# A minibinder against the N-terminal domain of DsbD

The binder covers a patch of strands and loops on the target, where aromatic side chains and cysteines lie among arginines. The target is a DsbD N-terminal domain-containing protein from an Acidobacteriota bacterium, and the binder has 75 residues.

Target sequence: MTAPVLAIVMAAALPALEASPPSPSPHFDVSARFRPGKTAGSGEVAVTFEPKDPDVHLNANPAPRLKLDTTQKLLGDKPGARPSVGGEKYVDTTFPVVFPVTVLAPVKGEQAVKGSLVYYYCSQREGWCRRGSAELEIPVKR

Starting binder: NEKPPWGILRVEDKNGKEIEVNLLFFKDEDEMYKKIFDSLGVPFDEKVKKRVKELFEAGYESLSEIVKEVLKILN

Computed backbone of the complex, before any changes:
């Protein structure tokens, strides 16, 4: 899933080049996209959690955590920054979870950054909680 | 109409007694696991941390099953 334009997404293909391919999970479809910031050294990664079950909720605490592959020297973490989450107990998944990032080098053409995501979610009806994870290929372009 | 628990985890201790642990309002995963194991009377030490990490790497997602597997090594 590493084509230069993007990993080839067979169903939703080429028009979705600004977002990572959805990462399959039994309870959420998870995708991410990069948004450049107001200054050259800043940006954000917006992670969308699309729930598959209305009784399963994404926990705000612990907040979702994104770890970027910094060996590519394109994006890095912002020290001390926290993701923006919507809600005190559960995330309002109609909005993306936003991770502030640093931009370490000029973005040339269309590039991608690998990331790994950890999040927690619970079923209200069934009374269980789980740790979810997703491996993401995040498109980065100007 | 019935309001579900907010991030309540149900786990059994080594005697089979069920307890409930509230998972909300902490900063990170280590704090969460420490709270879970403190509630079970289990020190969250390096042995327990190592076992939790192994279960993550093996693909466990269920917090109750992770706790159950950790308790097995403490005998």
């Amino acid at each position: 899933m590493t084509a230069p334009v993007l990993a080839i997404v067979m169903a939703a293909a080429l028009p979705a080049l600004e977002a990572s391919p959805p990462s399959p999970s039994p309870h959420f479809d998870v995708s991410a996209r990069f948004r450049p910031g107001k200054t050259a050294g800043s940006g954000e990664v917006a992670v969308t959690f699309e729930p598959k079950d209305p009784d399963v909720h994404l926990n705000a605490n612990p907040a979702p955590r994104l770890k970027l592959d910094t060996t590519q020297k394109l994006l890095g973490d912002k020290p001390g920054a926290r993701p923006s989450v919507g809600g005190e107990k559960y995330v309002d998944t109609t909005f993306p979870v936003v991770f502030p990032v640093t931009v370490l080098a000029p973005v040339k053409g269309e590039q991608a950054v690998k990331g790994s995501l950890v999040y927690y979610y619970c079923s209200q009806r069934e009374g269980w909680c789980r740790r979810g994870s997703a491996e993401l290929e995040i498109p980065v372009k100007r | 109409n019935e309001k579900p628990p907010w991030g309540i985890l149900r786990v059994e201790d080594k005697n089979g007694k069920e307890i409930e642990v509230n998972l909300l309002f902490f900063k990170d995963e280590d704090e969460m696991y420490k709270k879970i194991f403190d509630s079970l009377g289990v020190p969250f030490d390096e042995k327990v941390k190592k076992r939790v990490k192994e279960l993550f790497e093996a693909g466990y997602e269920s917090l109750s099953e992770i706790v159950k597997e950790v308790l097995k090594i403490l005998n």

The structures and all effects on binding are a prediction model's presumably reasonable guesses, not measurements. Each mutant is made from the running best and compared with it.

## The first strand and the loop before the last helix

The first mutant changes L to M at position 9, where the binder's leucine has no steady target contact. It outperforms the start in silico and becomes the running best. M9 lies against target W128 and C129, probably because its longer, flexible side chain reaches a nonpolar surface that leucine misses.

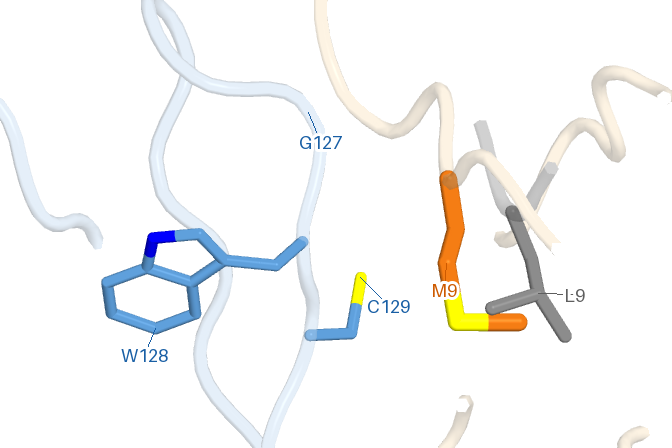
L to M at position 9 near target G127, W128 and C129, with the old side chain gray, the new one orange and the target blue. Here and below, any dashes link polar atoms that lie close in one sampled model; only those that persist from model to model count as bonds in the text.

Next come G to I at position 7 and S to D at position 62. The glycine's backbone hydrogen-bonds to target Y90, and the serine only grazes target C129 and R130. Predicted affinity rises, and both changes are kept. I7 nestles against target K89, Y90 and C122, while D62 forms a salt bridge with target R130. Added nonpolar contact and charge pairing are both plausible causes.

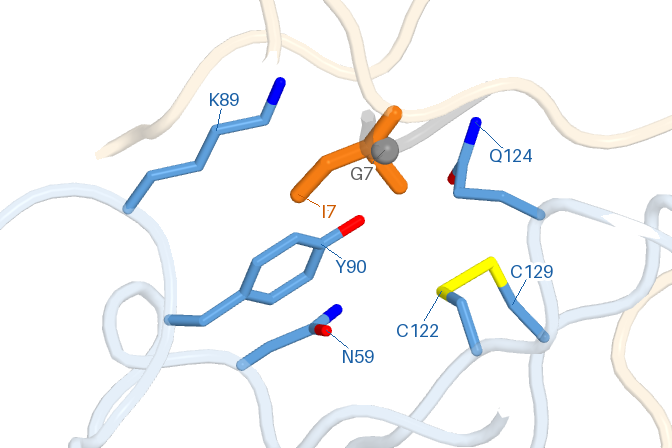
G to I at position 7, with target N59, K89, Y90, C122, Q124 and C129.

The following mutant combines I to G at position 7 with M to V at position 9, replacing side chains that touch target K89, Y90 and C122, and W128 and C129, respectively. It ranks worse and is dropped. G7 merely brushes C122, V9 reaches only C129, and binder R10 loses its hydrogen bonds to the target. The smaller residues probably leave this surface underfilled.

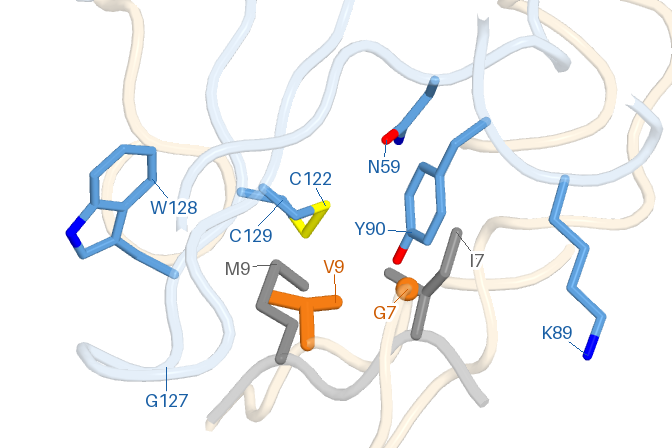
I to G at position 7 and M to V at position 9, with target N59, K89, Y90, C122, G127, W128 and C129.

Now I to M at position 8 accompanies E to F at position 61. Both old residues hydrogen-bond through their backbones, I8 to target Q124 and E61 to target R131. The mutant underperforms badly in silico and is discarded. The model cannot place it reliably, so there are no new contacts to read. Removing an acid near the target's arginines may matter, but neither change is tested alone.

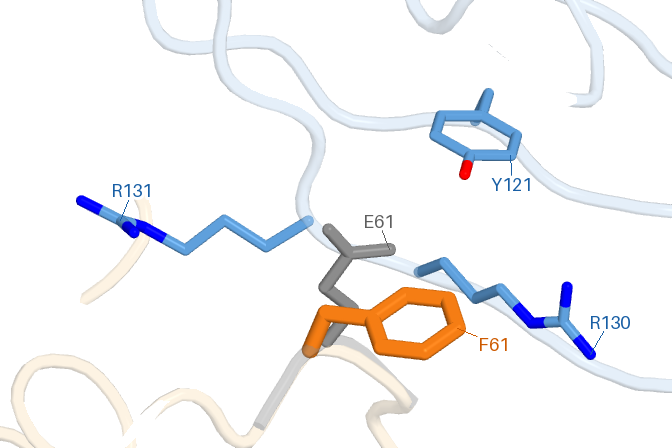
E to F at position 61, overlaid on the earlier pose, with target Y121, R130 and R131.

Another pair is M to F at position 9 and D to Q at position 62. M9 rests on target W128 and C129, and D62 pairs with target R130. Predicted affinity falls sharply, leaving the running best in place. No dependable binding arrangement emerges. Glutamine cannot form the salt bridge, and a rigid ring may fit poorly where methionine bends.

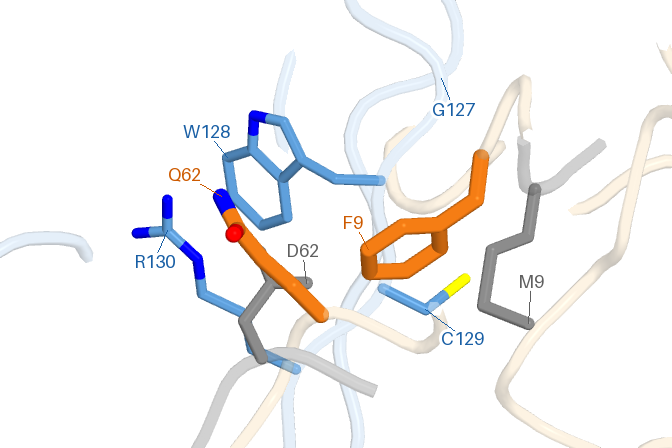
D to Q at position 62 and M to F at position 9, overlaid on the earlier pose, with target G127, W128, C129 and R130.

## Around target P62, Q124 and Y120

The change F to Q at position 26 replaces a loop residue that only skims target N61 and P62. This mutant ranks better and is carried forward. Q26 touches them just as lightly, so local contacts do not explain the gain. Elsewhere, binder K3 now meets target H57 and Y90, and binder P4 meets target Q124.

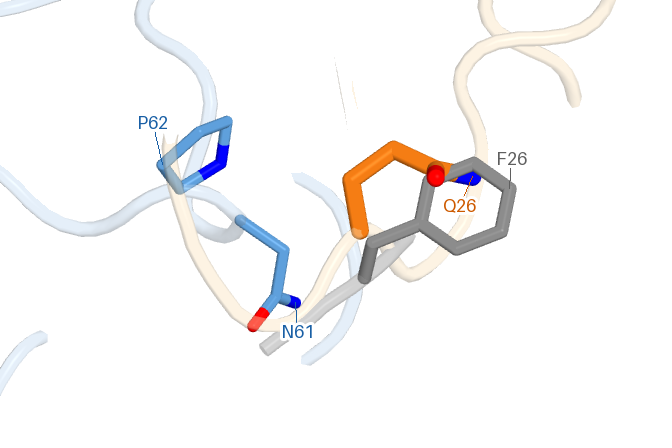
F to Q at position 26, with target N61 and P62.

Back on the first strand comes I to Y at position 8, where the binder's backbone bonds to target Q124. Predicted affinity holds about steady, and I8 stays. The tyrosine hydrogen-bonds to the backbone of Q124 and leans on Q124 and target G127, but these added contacts bring no evident advantage.

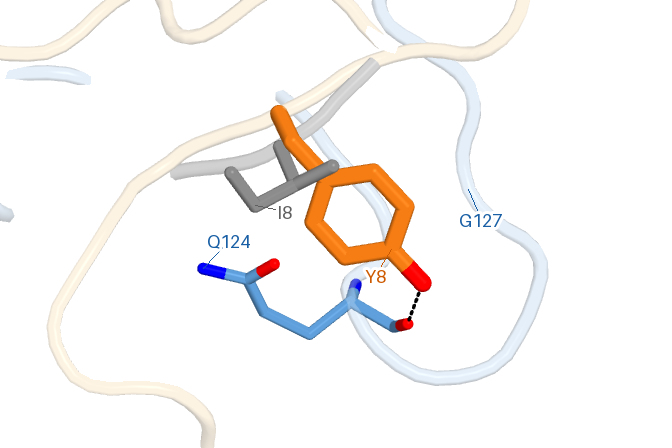
I to Y at position 8, with target Q124 and G127.

One mutant joins R to Q at position 10, E to N at position 29 and F to V at position 56. R10 hydrogen-bonds to the backbones of target E126 and G127. E29 touches target P62 and Y120, hydrogen-bonds to Y120 and pairs with target R65, while F56 lies against target R131. The combination ranks far worse and is set aside. Its placement is uncertain; losing the charge opposite R65 is one possible cause among several.

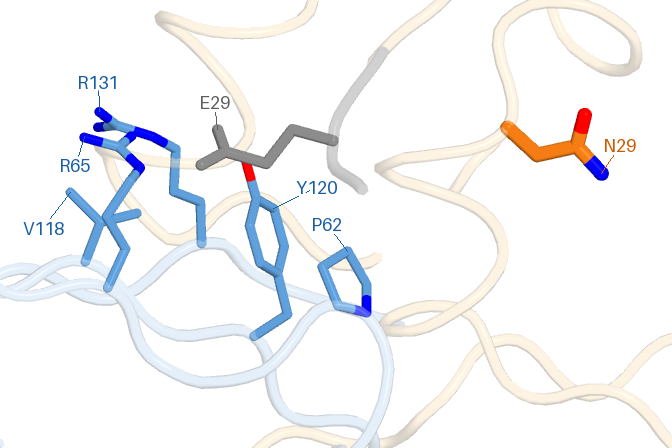
E to N at position 29, overlaid on the earlier pose, with target P62, R65, V118, Y120 and R131.

With D to Q at position 28, the residue replaced is in only faint contact with target P62. The mutant ranks about level, so D28 remains. Q28 is equally peripheral, suggesting that this charge contributes little to the interface.

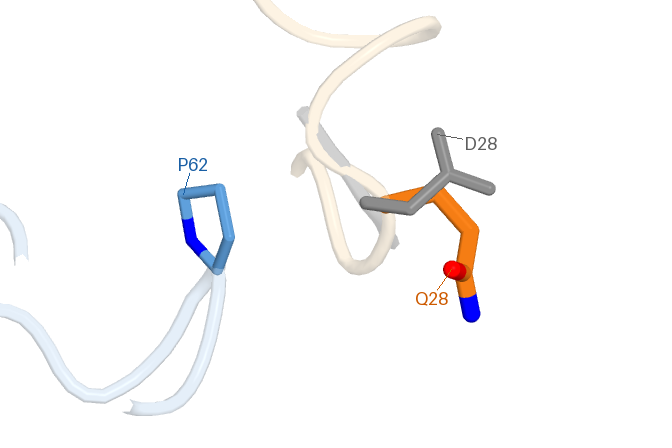
D to Q at position 28, with target P62.

The next combination is L to V at position 23, F to Y at position 25 and D to N at position 62. L23 touches target C129, F25 touches target E88 and K89, and D62 pairs with target R130. In silico it underperforms by a wide margin and is not kept. The model finds no trustworthy complex. Each change looks conservative, yet together they shorten a nonpolar side chain, add a hydroxyl and remove a charge, any of which could be costly.

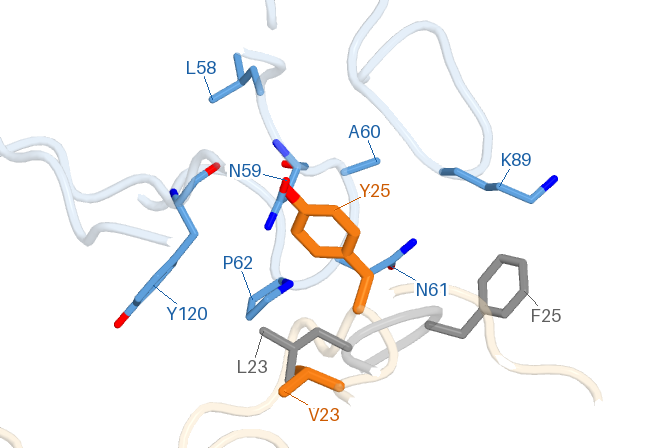
F to Y at position 25 and L to V at position 23, overlaid on the earlier pose, with target L58, N59, A60, N61, P62, K89 and Y120.

Then comes I to N at position 8, again at the backbone bond to target Q124. The ranking hardly moves, and the running best stands. N8 only brushes target Q124, G127 and C129, so a close contact here seems dispensable.

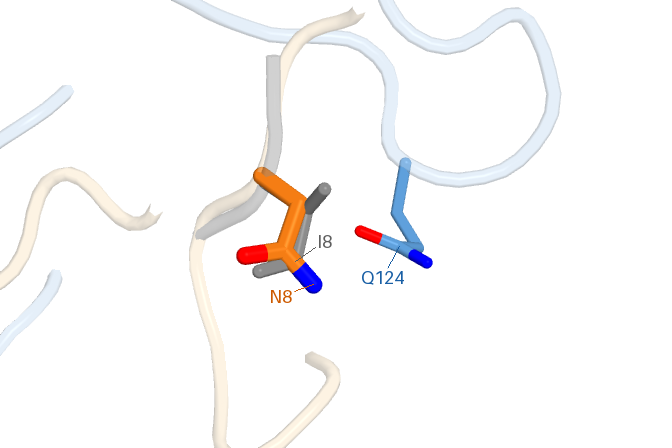
I to N at position 8, with the old binder overlaid on the new pose beside target Q124.

R to Y at position 10 is paired with E to A at position 29. R10 bonds to target E126 and G127, and E29 engages target P62, R65 and Y120. Predicted affinity falls steeply, and both changes are rejected. The mutant has no reliable docked position. Alanine can make neither the salt bridge nor the side-chain hydrogen bond, though losing the arginine could also be responsible.

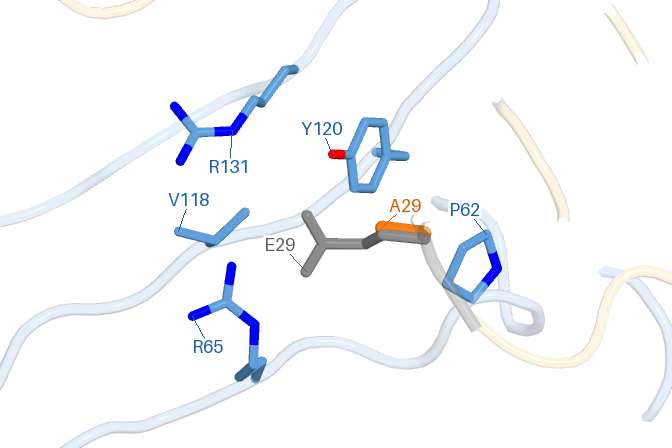
E to A at position 29, overlaid on the earlier pose, with target P62, R65, V118, Y120 and R131.

A further mutant carries I to L at position 8 and D to S at position 45. I8 has its backbone bond to target Q124, while D45 has no lasting target contact. It performs about equally in silico and is not adopted. L8 keeps the bond and S45 stays out of contact, consistent with neither side chain mattering much.

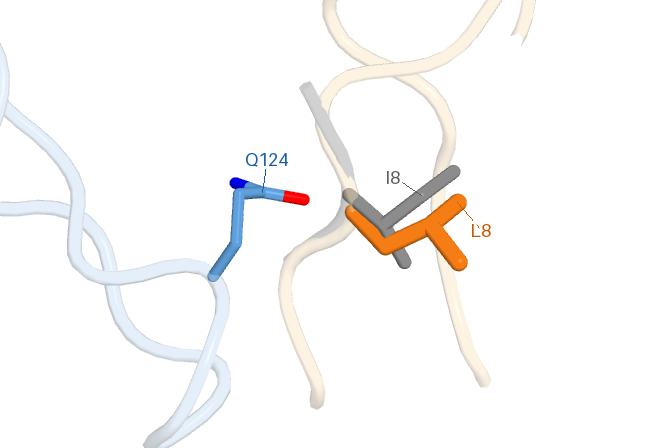
I to L at position 8, with target Q124.

## The binder's N-terminus and the target's arginines

Here the changes are P to Y at position 4, E to D at position 29 and F to E at position 56. P4 touches target Q124, E29 engages target P62, R65 and Y120, and F56 rests against target R131. The mutant outperforms the running best in silico and replaces it. Y4 makes a backbone hydrogen bond to target K89, as binder W6 now does. D29 gives up P62 but keeps its interactions with R65 and Y120, and E56 adds a salt bridge to R131. That charge pair is an appealing explanation, but no mutant isolates it.

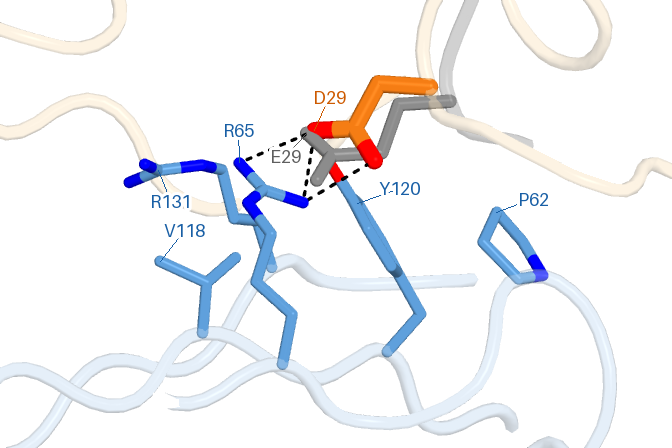
E to D at position 29, with target P62, R65, V118, Y120 and R131.

Aromatic residues enter with N to W at position 1, K to F at position 27 and E to Y at position 56. N1 has a backbone bond to target K89, K27 grazes target P62, and E56 pairs with target R131. This mutant ranks much worse and is abandoned. Its binding geometry is unresolved. Tyrosine forfeits the salt bridge, but earlier designs manage with phenylalanine there, so the other changes may well contribute.

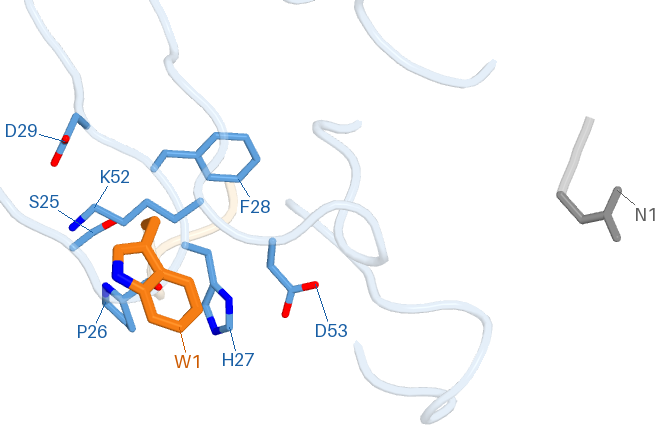
N to W at position 1, overlaid on the earlier pose, with target S25, P26, H27, F28, D29, K52 and D53.

Another mutant makes R to H at position 10 and D to E at position 62. R10 bonds to target E126 and G127, and D62 to target R130. Predicted affinity falls a long way, and the running best is unchanged. The model again cannot settle on a placement. Since glutamate preserves the charge, its extra length or the loss of R10 may be to blame.

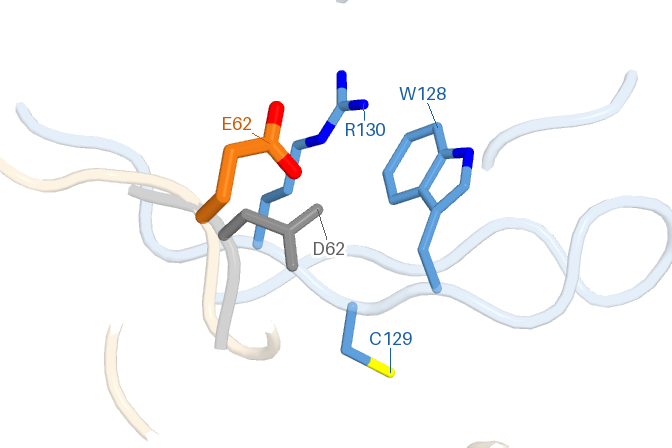
D to E at position 62, overlaid on the earlier pose, with target W128, C129 and R130.

## The whole interface

The best design overall is the mutant that introduces Y4, D29 and E56, also carrying I7, M9, Q26 and D62. It ranks far better than the start, with a confidently predicted interface.

Final binder: NEKYPWIIMRVEDKNGKEIEVNLLFQKDDDEMYKKIFDSLGVPFDEKVKKRVKELEEAGYEDLSEIVKEVLKILN

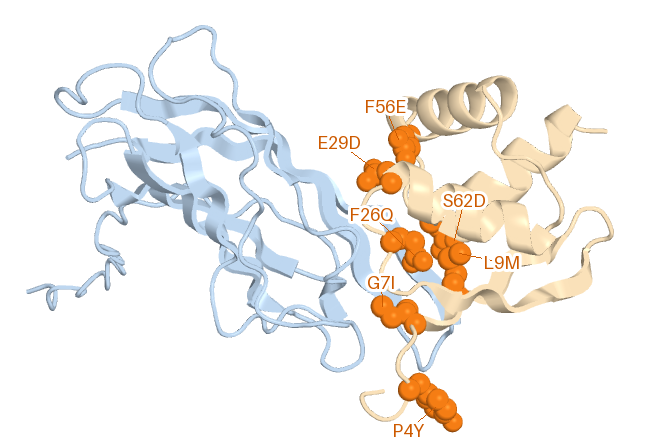
The final complex, with the target pale blue, the binder pale orange and side chains that differ from the start as orange spheres.

The predictions favor a nonpolar center, with binder I7 against target N59, K89, Y90 and C122, and binder M9, L23 and L63 around target C129. Binder M32 and L63 cover target Y120. Around this center, they favor acids facing arginines: binder D29 with target R65, D62 with R130, and E56 with R131. Backbone hydrogen bonds tie the binder's N-terminal loop to target K89, binder R10 to target G127, and binder E61 and L63 to target R131 and C129.

Binder positions 8 and 28 appear tolerant, and glutamine is favored over phenylalanine at 26. The predictions argue against shrinking positions 7 and 9 together, neutralizing position 29, or replacing R10 or D62, although each warning comes from mutants with several changes.